The target is an Fe-S metabolism associated domain-containing protein from Clostridia.

Target sequence: MDEKYQTDICRAEKKYIDSLFRLQDPGSQCEYLLMLGMEKPPLDSLRADRYRIGGCRTAIWLRAEDRDGMVHFYSDSDSLLVRGVLSILEELYQARTPEIIKSHPMRFLNYISDDVIYPEIKENGLSKCYQILARM

Starting nanobody (VHH): QVQLQESGGGLVQPGGSLRLSCAASGFTDKRMLLSWVRQAPGEGREWVSSITVLNDEKFYAKSVKGRFTIARDNVKNTLYLLMDSLKSDDTAVYYCAKSVLRLGIFDTSWGQGTQVTVSS

Predicted structure:
């Protein structure tokens, strides 16, 4: 396993963790995630039932492909704040091997207030997205 | 530039209800987050609720979820906080806030506040 890839994911995630930790109140975290989500355009072609993550009331769509042993994926949500979180997932895991993804579970979700991203969205939506990518 | 003016505060008994209003021009920018924040005597400001202008996505602090409802009226350019099942712990000055995303930075404007007193 290439330690350079591990360092790059850790560095990228640390940027987000540091930002979220510094934003102590849920209102400021809403602003932060809204900023990220507005920079991620919706992908209407992804909004189909076959891509919908099951078991989550908030709509989250994910399409993942294996390209020469690397995970390539597209994601969308009808929640602007969840789209902000999905932009983070894309920066961390796009064009990585499943082995690297599996060894770097999402830590940054623990720094987002449950008032901003509800526990059921974290567990039944976003964690499922991670598991799909890690098991490819 | 745009002034935010809260109203609808007052004295109410526990279990009672109030509707707070915040009037201002300019609640139509899609990159805007509208919020209610409160401050009890001797404490820091506490975030209560927010709504996105783009798609009316609503968020609530755990302490008020299920009791408070945030809403907005685009025709009247008014933000509301409907407060039900009020408790003495809800006593505070309530501020309306408007946050606009410009060039990667949120610029937040605050109202003057309206007093809510829940007296047992």
């Amino acid at each position: 396993m290439d330690e350079k890839y591990q360092t790059d994911i850790c560095r990228a995630e640390k940027k987000y963790i540091d930002s979220l930790f510094r934003l102590q109140d849920p209102g400021s975290q809403c602003e932060y995630l809204l900023m990220l989500g507005m920079e991620k355009p919706p992908l209407d072609s992804l909004r189909a039932d076959r891509y919908r993550i099951g078991g989550c009331r908030t709509a989250i769509w994910l399409r993942a492909e294996d390209r020469d042993g690397m995970v390539h994926f597209y994601s969308d949500s009808d929640s602007l704040l969840v789209r902000g979180v999905l932009s983070i997932l894309e920066e961390l895991y796009q064009a990585r091997t499943p082995e690297i993804i599996k060894s770097h579970p999402m830590r940054f979700l623990n720094y987002i207030s449950d008032d901003v991203i509800y526990p059921e969205i974290k567990e039944n939506g976003l964690s499922k997205c991670y598991q799909i990518l890690a098991r490819m | 530039q745009v002034q935010l003016q809260e109203s609808g505060g007052g004295l109410v008994q526990p279990g009672g209800s109030l509707r707070l209003s915040c009037a201002a021009s300019g609640f139509t920018d899609k990159r805007m987050l509208l919020s209610w924040v409160r401050q009890a005597p001797g404490e820091g400001r506490e975030w209560v609720s927010s709504i996105t202008v783009l798609n009316d996505e609503k968020f609530y602090a755990k302490s008020v979820k299920g009791r408070f409802t945030i809403a907005r009226d685009n025709v009247k350019n008014t933000l509301y906080l409907l407060m039900d099942s009020l408790k003495s712990d809800d006593t505070a000055v309530y501020y309306c806030a408007k946050s606009v995303l410009r060039l990667g930075i949120f610029d937040t404007s605050w109202g003057q506040g309206t007093q809510v007193t829940v007296s047992s």

All structures and binding outcomes here are computed predictions, with no measurements behind them.

Round 1. If R31H is introduced, the predicted verdict for binding is a large impairment. In the starting design, R31 in the binder's CDR1 rests against target M38. With histidine there, the nanobody cannot be placed on the target with confidence, so there are no new contacts to show what goes amiss. The starting design remains the running best.

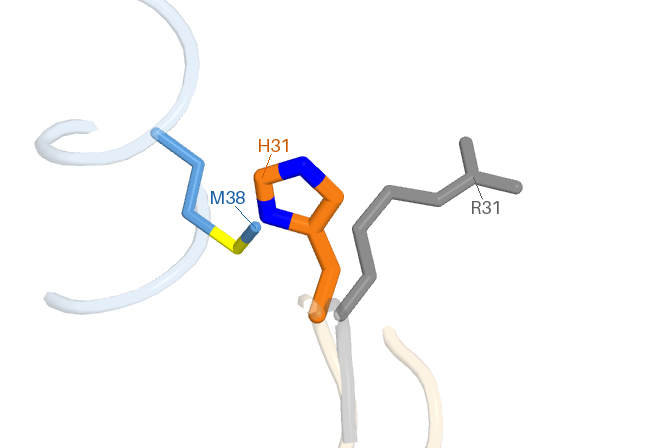
R31H beside target M38, with the variant laid onto the earlier pose, the old side chain in gray, the new one in orange and the target residue in blue. Here and below, any dashes link polar atoms that lie close in one sampled model; the description keeps to bonds found in a majority of the models.

Round 2. With the running best as the baseline, E57D lowers predicted affinity. In CDR2, E57 lies against target S79 and hydrogen-bonds to it and to the backbone of target L80. Aspartate holds no consistent contact, and the nanobody sits differently. It keeps the charge but is a methylene shorter, which suggests that reach matters here. E57 stays.

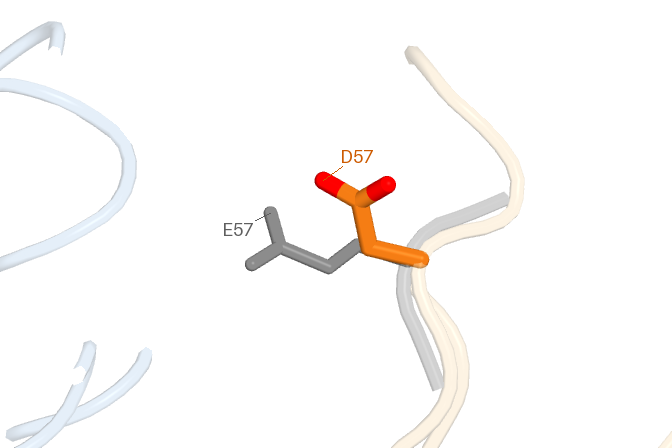
E57D, with the old binder laid onto the new pose and no target residue near enough to draw.

Round 3. The computed verdict on R31Y is greatly reduced binding. A rigid aromatic ring replaces the flexible CDR1 arginine that leans on target M38, and no reliable complex emerges. Together with the histidine result, this may mean that the position accommodates rings poorly. The edit is dropped.

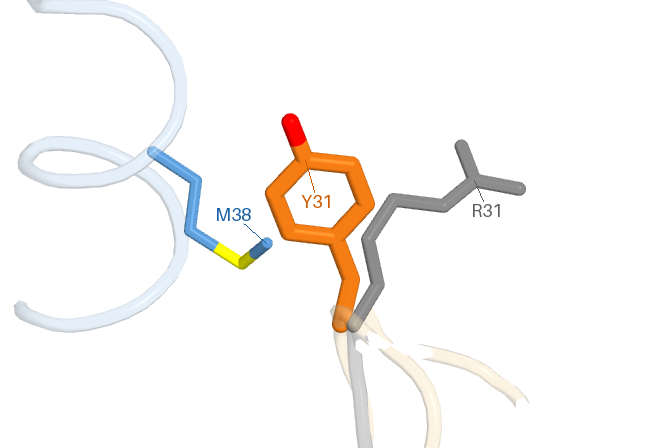
R31Y near target M38, with the variant superimposed on the earlier pose.

Round 4. Flagging R31G: predicted binding is probably indistinguishable from the running best. Without a side chain, this CDR1 position only grazes target L34 and M38. Binder L54 picks up contact with M38, while binder K65 loses its packing against target Y118. The arginine's contact thus appears dispensable, perhaps because L54 compensates. With no clear gain, the running best keeps R31.

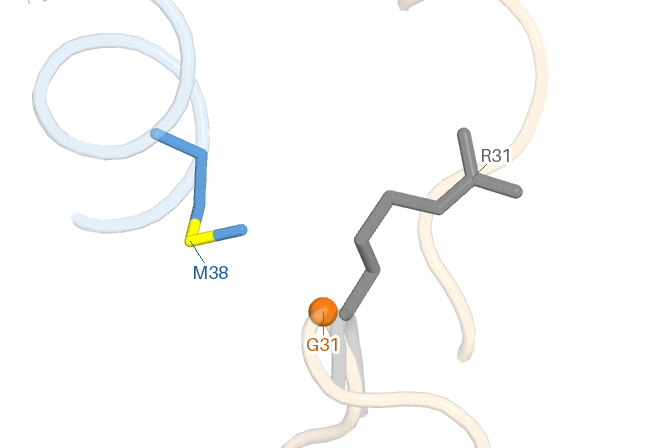
R31G shown with target M38.

Round 5. The F59Y variant is compared with the running best, and its modelled binding is judged far worse. F59 in CDR2 sits against target C30 and L81, a nonpolar patch on the helices. The tyrosine variant has no dependable placement. A plausible reason is that its added hydroxyl is costly to bury among side chains that offer little hydrogen bonding. F59 is retained.

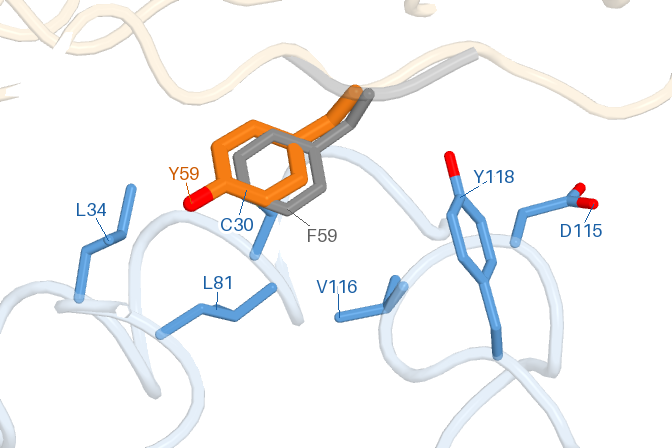
F59Y among target C30, L34, L81, D115, V116 and Y118.

Round 6. For T108M, the predicted outcome is a loss of affinity. T108 in CDR3 only brushes target E31, yet the longer, nonpolar methionine leaves the binding geometry uncertain. So marginal a contact does not explain the loss. The edit is not carried forward.

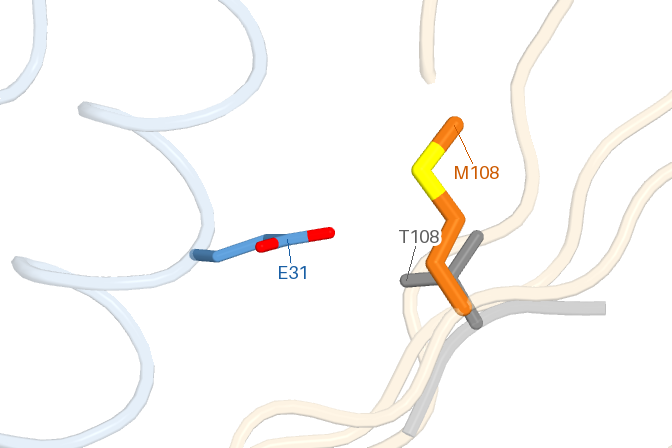
T108M near target E31, with the variant overlaid on the earlier pose.

Round 7. If M32T is introduced, binding is expected to improve. Methionine and threonine alike make only glancing contact with target L34 from this CDR1 position, but F106 in CDR3 gains packing against target M35. The benefit may be indirect, with the smaller, branched residue changing how the binder's loops settle. M32T enters the running best.

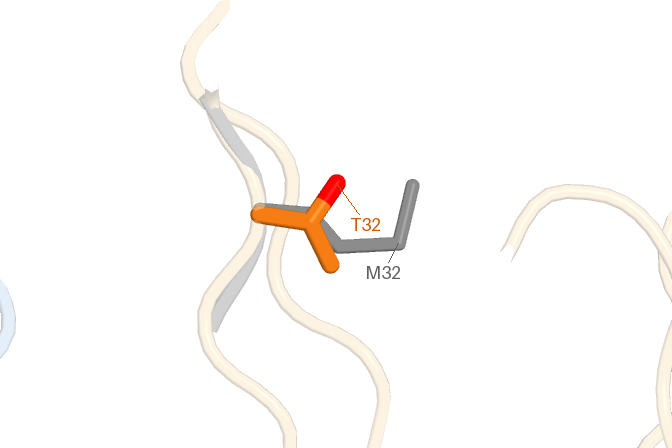
M32T, with no target residue close enough to be shown.

Round 8. Against the running best, which now carries T32, E57D sharply lowers predicted affinity. The CDR2 glutamate still hydrogen-bonds to target S79 and the backbone of target L80, whereas the aspartate variant yields no trustworthy arrangement. The change in CDR1 does not seem to relax the need for the longer side chain, and E57 stays.

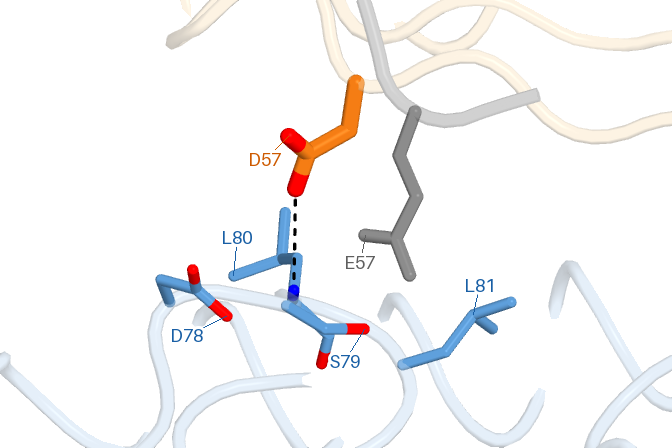
E57D alongside target D78, S79, L80 and L81.

Round 9. The predicted verdict on F59Y, now combined with T32, is greatly reduced binding. This time the contacts can be read. The CDR2 tyrosine keeps target C30 and L81 and adds target L34, and binder K65 gains a hydrogen bond to target Y118. In CDR1, however, R31 loses its packing with target M38, as does L33 with target C30. Accommodating the hydroxyl may cost more than the new contacts return, so the running best keeps phenylalanine.

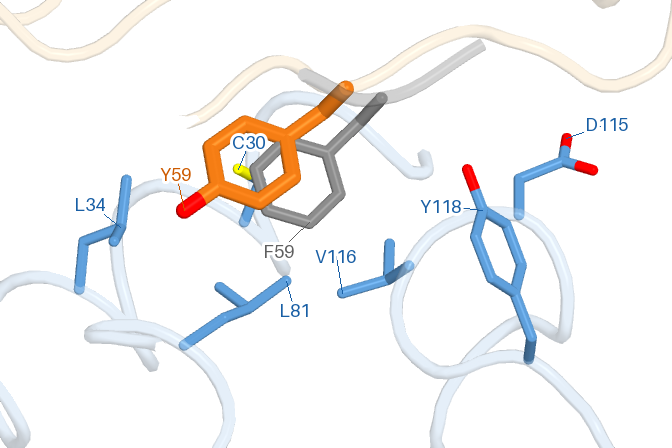
F59Y with target C30, L34, L81, D115, V116 and Y118 around it.

Round 10. Flagging L54E: the modelled complex is probably tighter than the running best. Leucine at this CDR2 position lies against target L80. Glutamate preserves that contact and adds a salt bridge to target R83, a likely source of the gain, since its methylenes can cover a nonpolar neighbour while its carboxylate meets a positive charge.

The wider interface also adjusts. Binder F59 gains target L34, binder L101 gains target M38, and binder K65 hydrogen-bonds to target Y118. Binder R31 and L33 give up packing against target M38 and C30 respectively, and the backbone of binder K62 loses its hydrogen bond to target D115. L54E is carried forward with M32T.

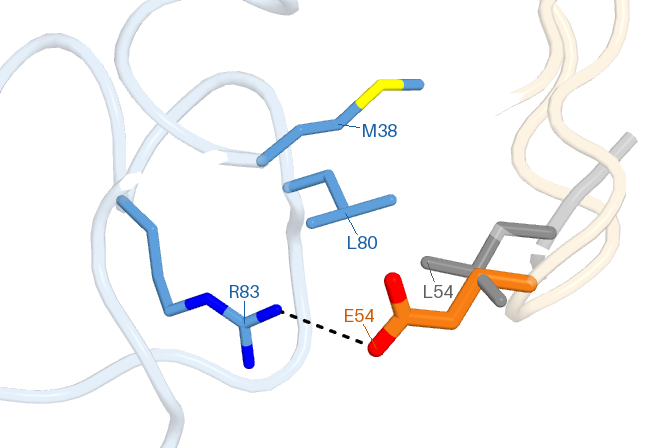
L54E shown with target M38, L80 and R83.

Round 11. The R31T variant is assessed against the running best, and its predicted binding is far worse. By now R31 in CDR1 only skims target M38 and E39, and threonine keeps a faint touch on M38. These contacts do not account for so large a drop. Since glycine is tolerated in the starting design while rings are not, one possibility is that bulk near the backbone, including threonine's branch, disturbs the loop. R31 remains.

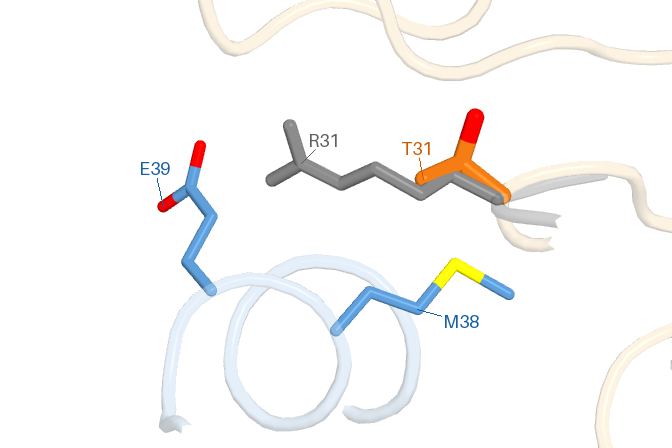
R31T next to target M38 and E39.

Round 12. With the running best, now holding T32 and E54, as the baseline, E57D greatly lowers computed affinity. The glutamate's hydrogen bonds to target S79 and the L80 backbone again give way to a complex that cannot be modelled reliably. Aspartate loses in every background tried, which strengthens the inference that this CDR2 carboxylate must extend a particular distance. The edit is set aside.

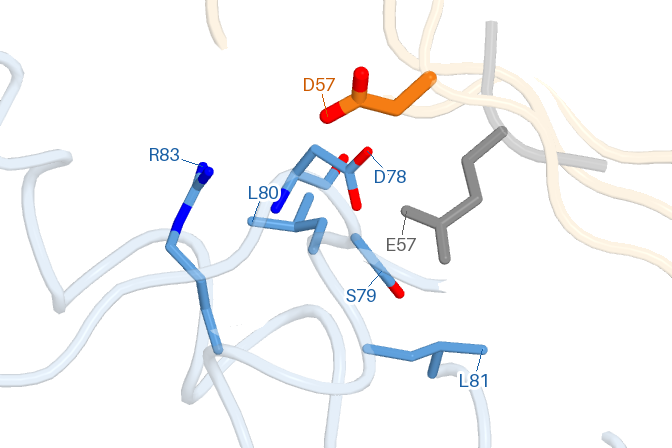
E57D with target D78, S79, L80, L81 and R83.

Round 13. If L33D is introduced, the expected verdict for binding is severe impairment. L33 in CDR1 nestles against E31 and L34 on a target helix. Aspartate instead contacts target R107 and forms a salt bridge with it, in a different binding pose. A negative charge is probably unwelcome between the target's acidic E31 and nonpolar L34, and a salt bridge elsewhere does not make up for leaving that site. The running best is unchanged.

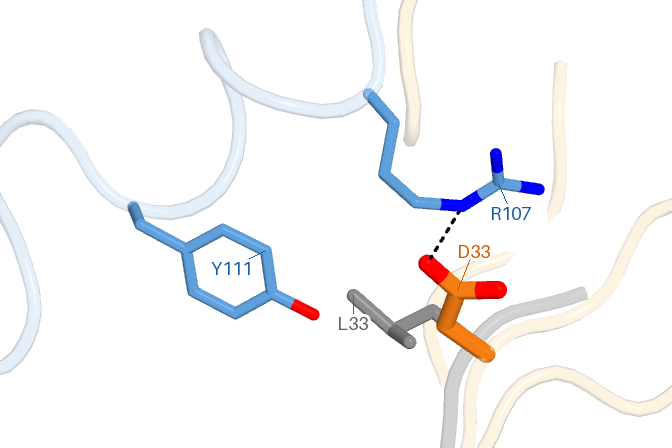
L33D with target R107 and Y111, the old binder laid onto the new pose.

Round 14. Relative to the running best, F106Y steeply lowers predicted affinity. F106 in CDR3 lies across target E31, M35 and M38, and with tyrosine no convincing pose is found. Methionines make good partners for a nonpolar ring, so the extra hydroxyl may crowd them or be buried without a partner, much as suspected at binder position 59. F106 stays.

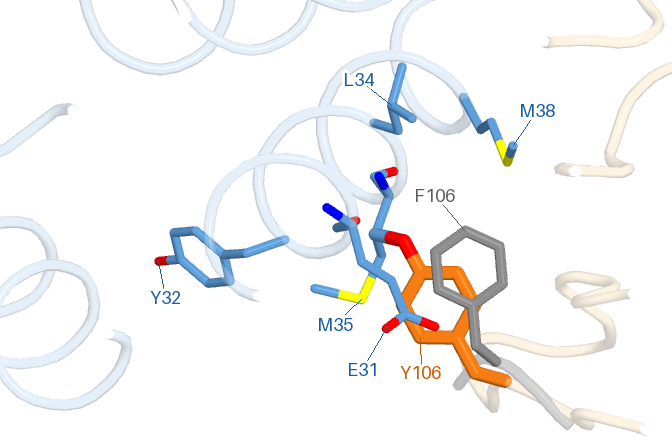
F106Y among target E31, Y32, L34, M35 and M38.

Round 15. The computed verdict on L33I is improved binding. Isoleucine keeps the CDR1 leucine's contacts with target E31 and L34 and also engages target M38, while binder K65 adds packing against target Y118. Unlike aspartate, it preserves the position's hydrophobic character, and its different branching appears to fit the helix surface better. L33I joins the running best.

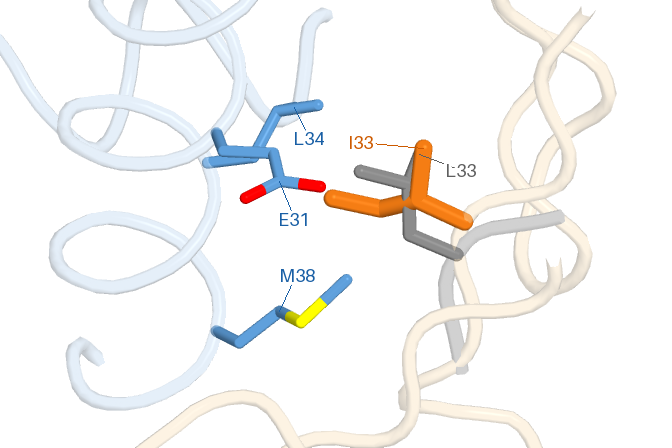
L33I beside target E31, L34 and M38.

The best design of the series combines M32T, L33I and L54E. It is predicted to bind far better than the starting design, and its interface is modelled with confidence.

Final sequence: QVQLQESGGGLVQPGGSLRLSCAASGFTDKRTILSWVRQAPGEGREWVSSITVENDEKFYAKSVKGRFTIARDNVKNTLYLLMDSLKSDDTAVYYCAKSVLRLGIFDTSWGQGTQVTVSS

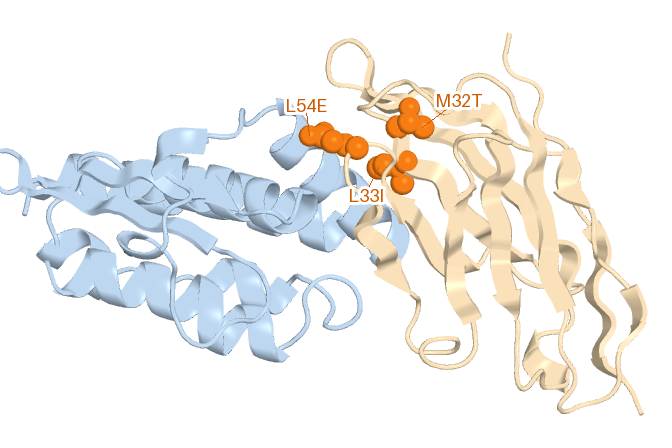
The whole final complex, with the target in pale blue, the binder in pale orange and the side chains changed by M32T, L33I and L54E as orange spheres.

The predictions favor a binder that covers the target's helical surface with closely fitting nonpolar side chains. Binder I33, L101 and F106 share the stretch around target E31, L34, M35 and M38, while binder F59 covers target C30, L34 and L81. Binder T52 spans target L34 and L80, and framework W47 rests on target P26 and G27, though W47, T52 and L101 are untested by any edit.

Around that surface, the predictions favor polar groups with enough reach. Binder position 57 calls for glutamate, hydrogen-bonded to target S79 and the L80 backbone. Glutamate is also preferred to leucine at binder position 54, although its salt bridge to target R83 is absent from the final model and should not be relied on. Further hydrogen bonds, from positions never varied, link binder N55 to the target D78 backbone, binder S99 to target E31, and binder K65 to target Y118.

Binder positions with little direct contact matter too: the predictions prefer threonine to methionine at 32 and 108, and support arginine at 31, where glycine does about as well in the starting design. They argue against histidine, tyrosine or threonine at 31, aspartate at 33 or 57, and adding a hydroxyl to the phenylalanine at 59 or 106.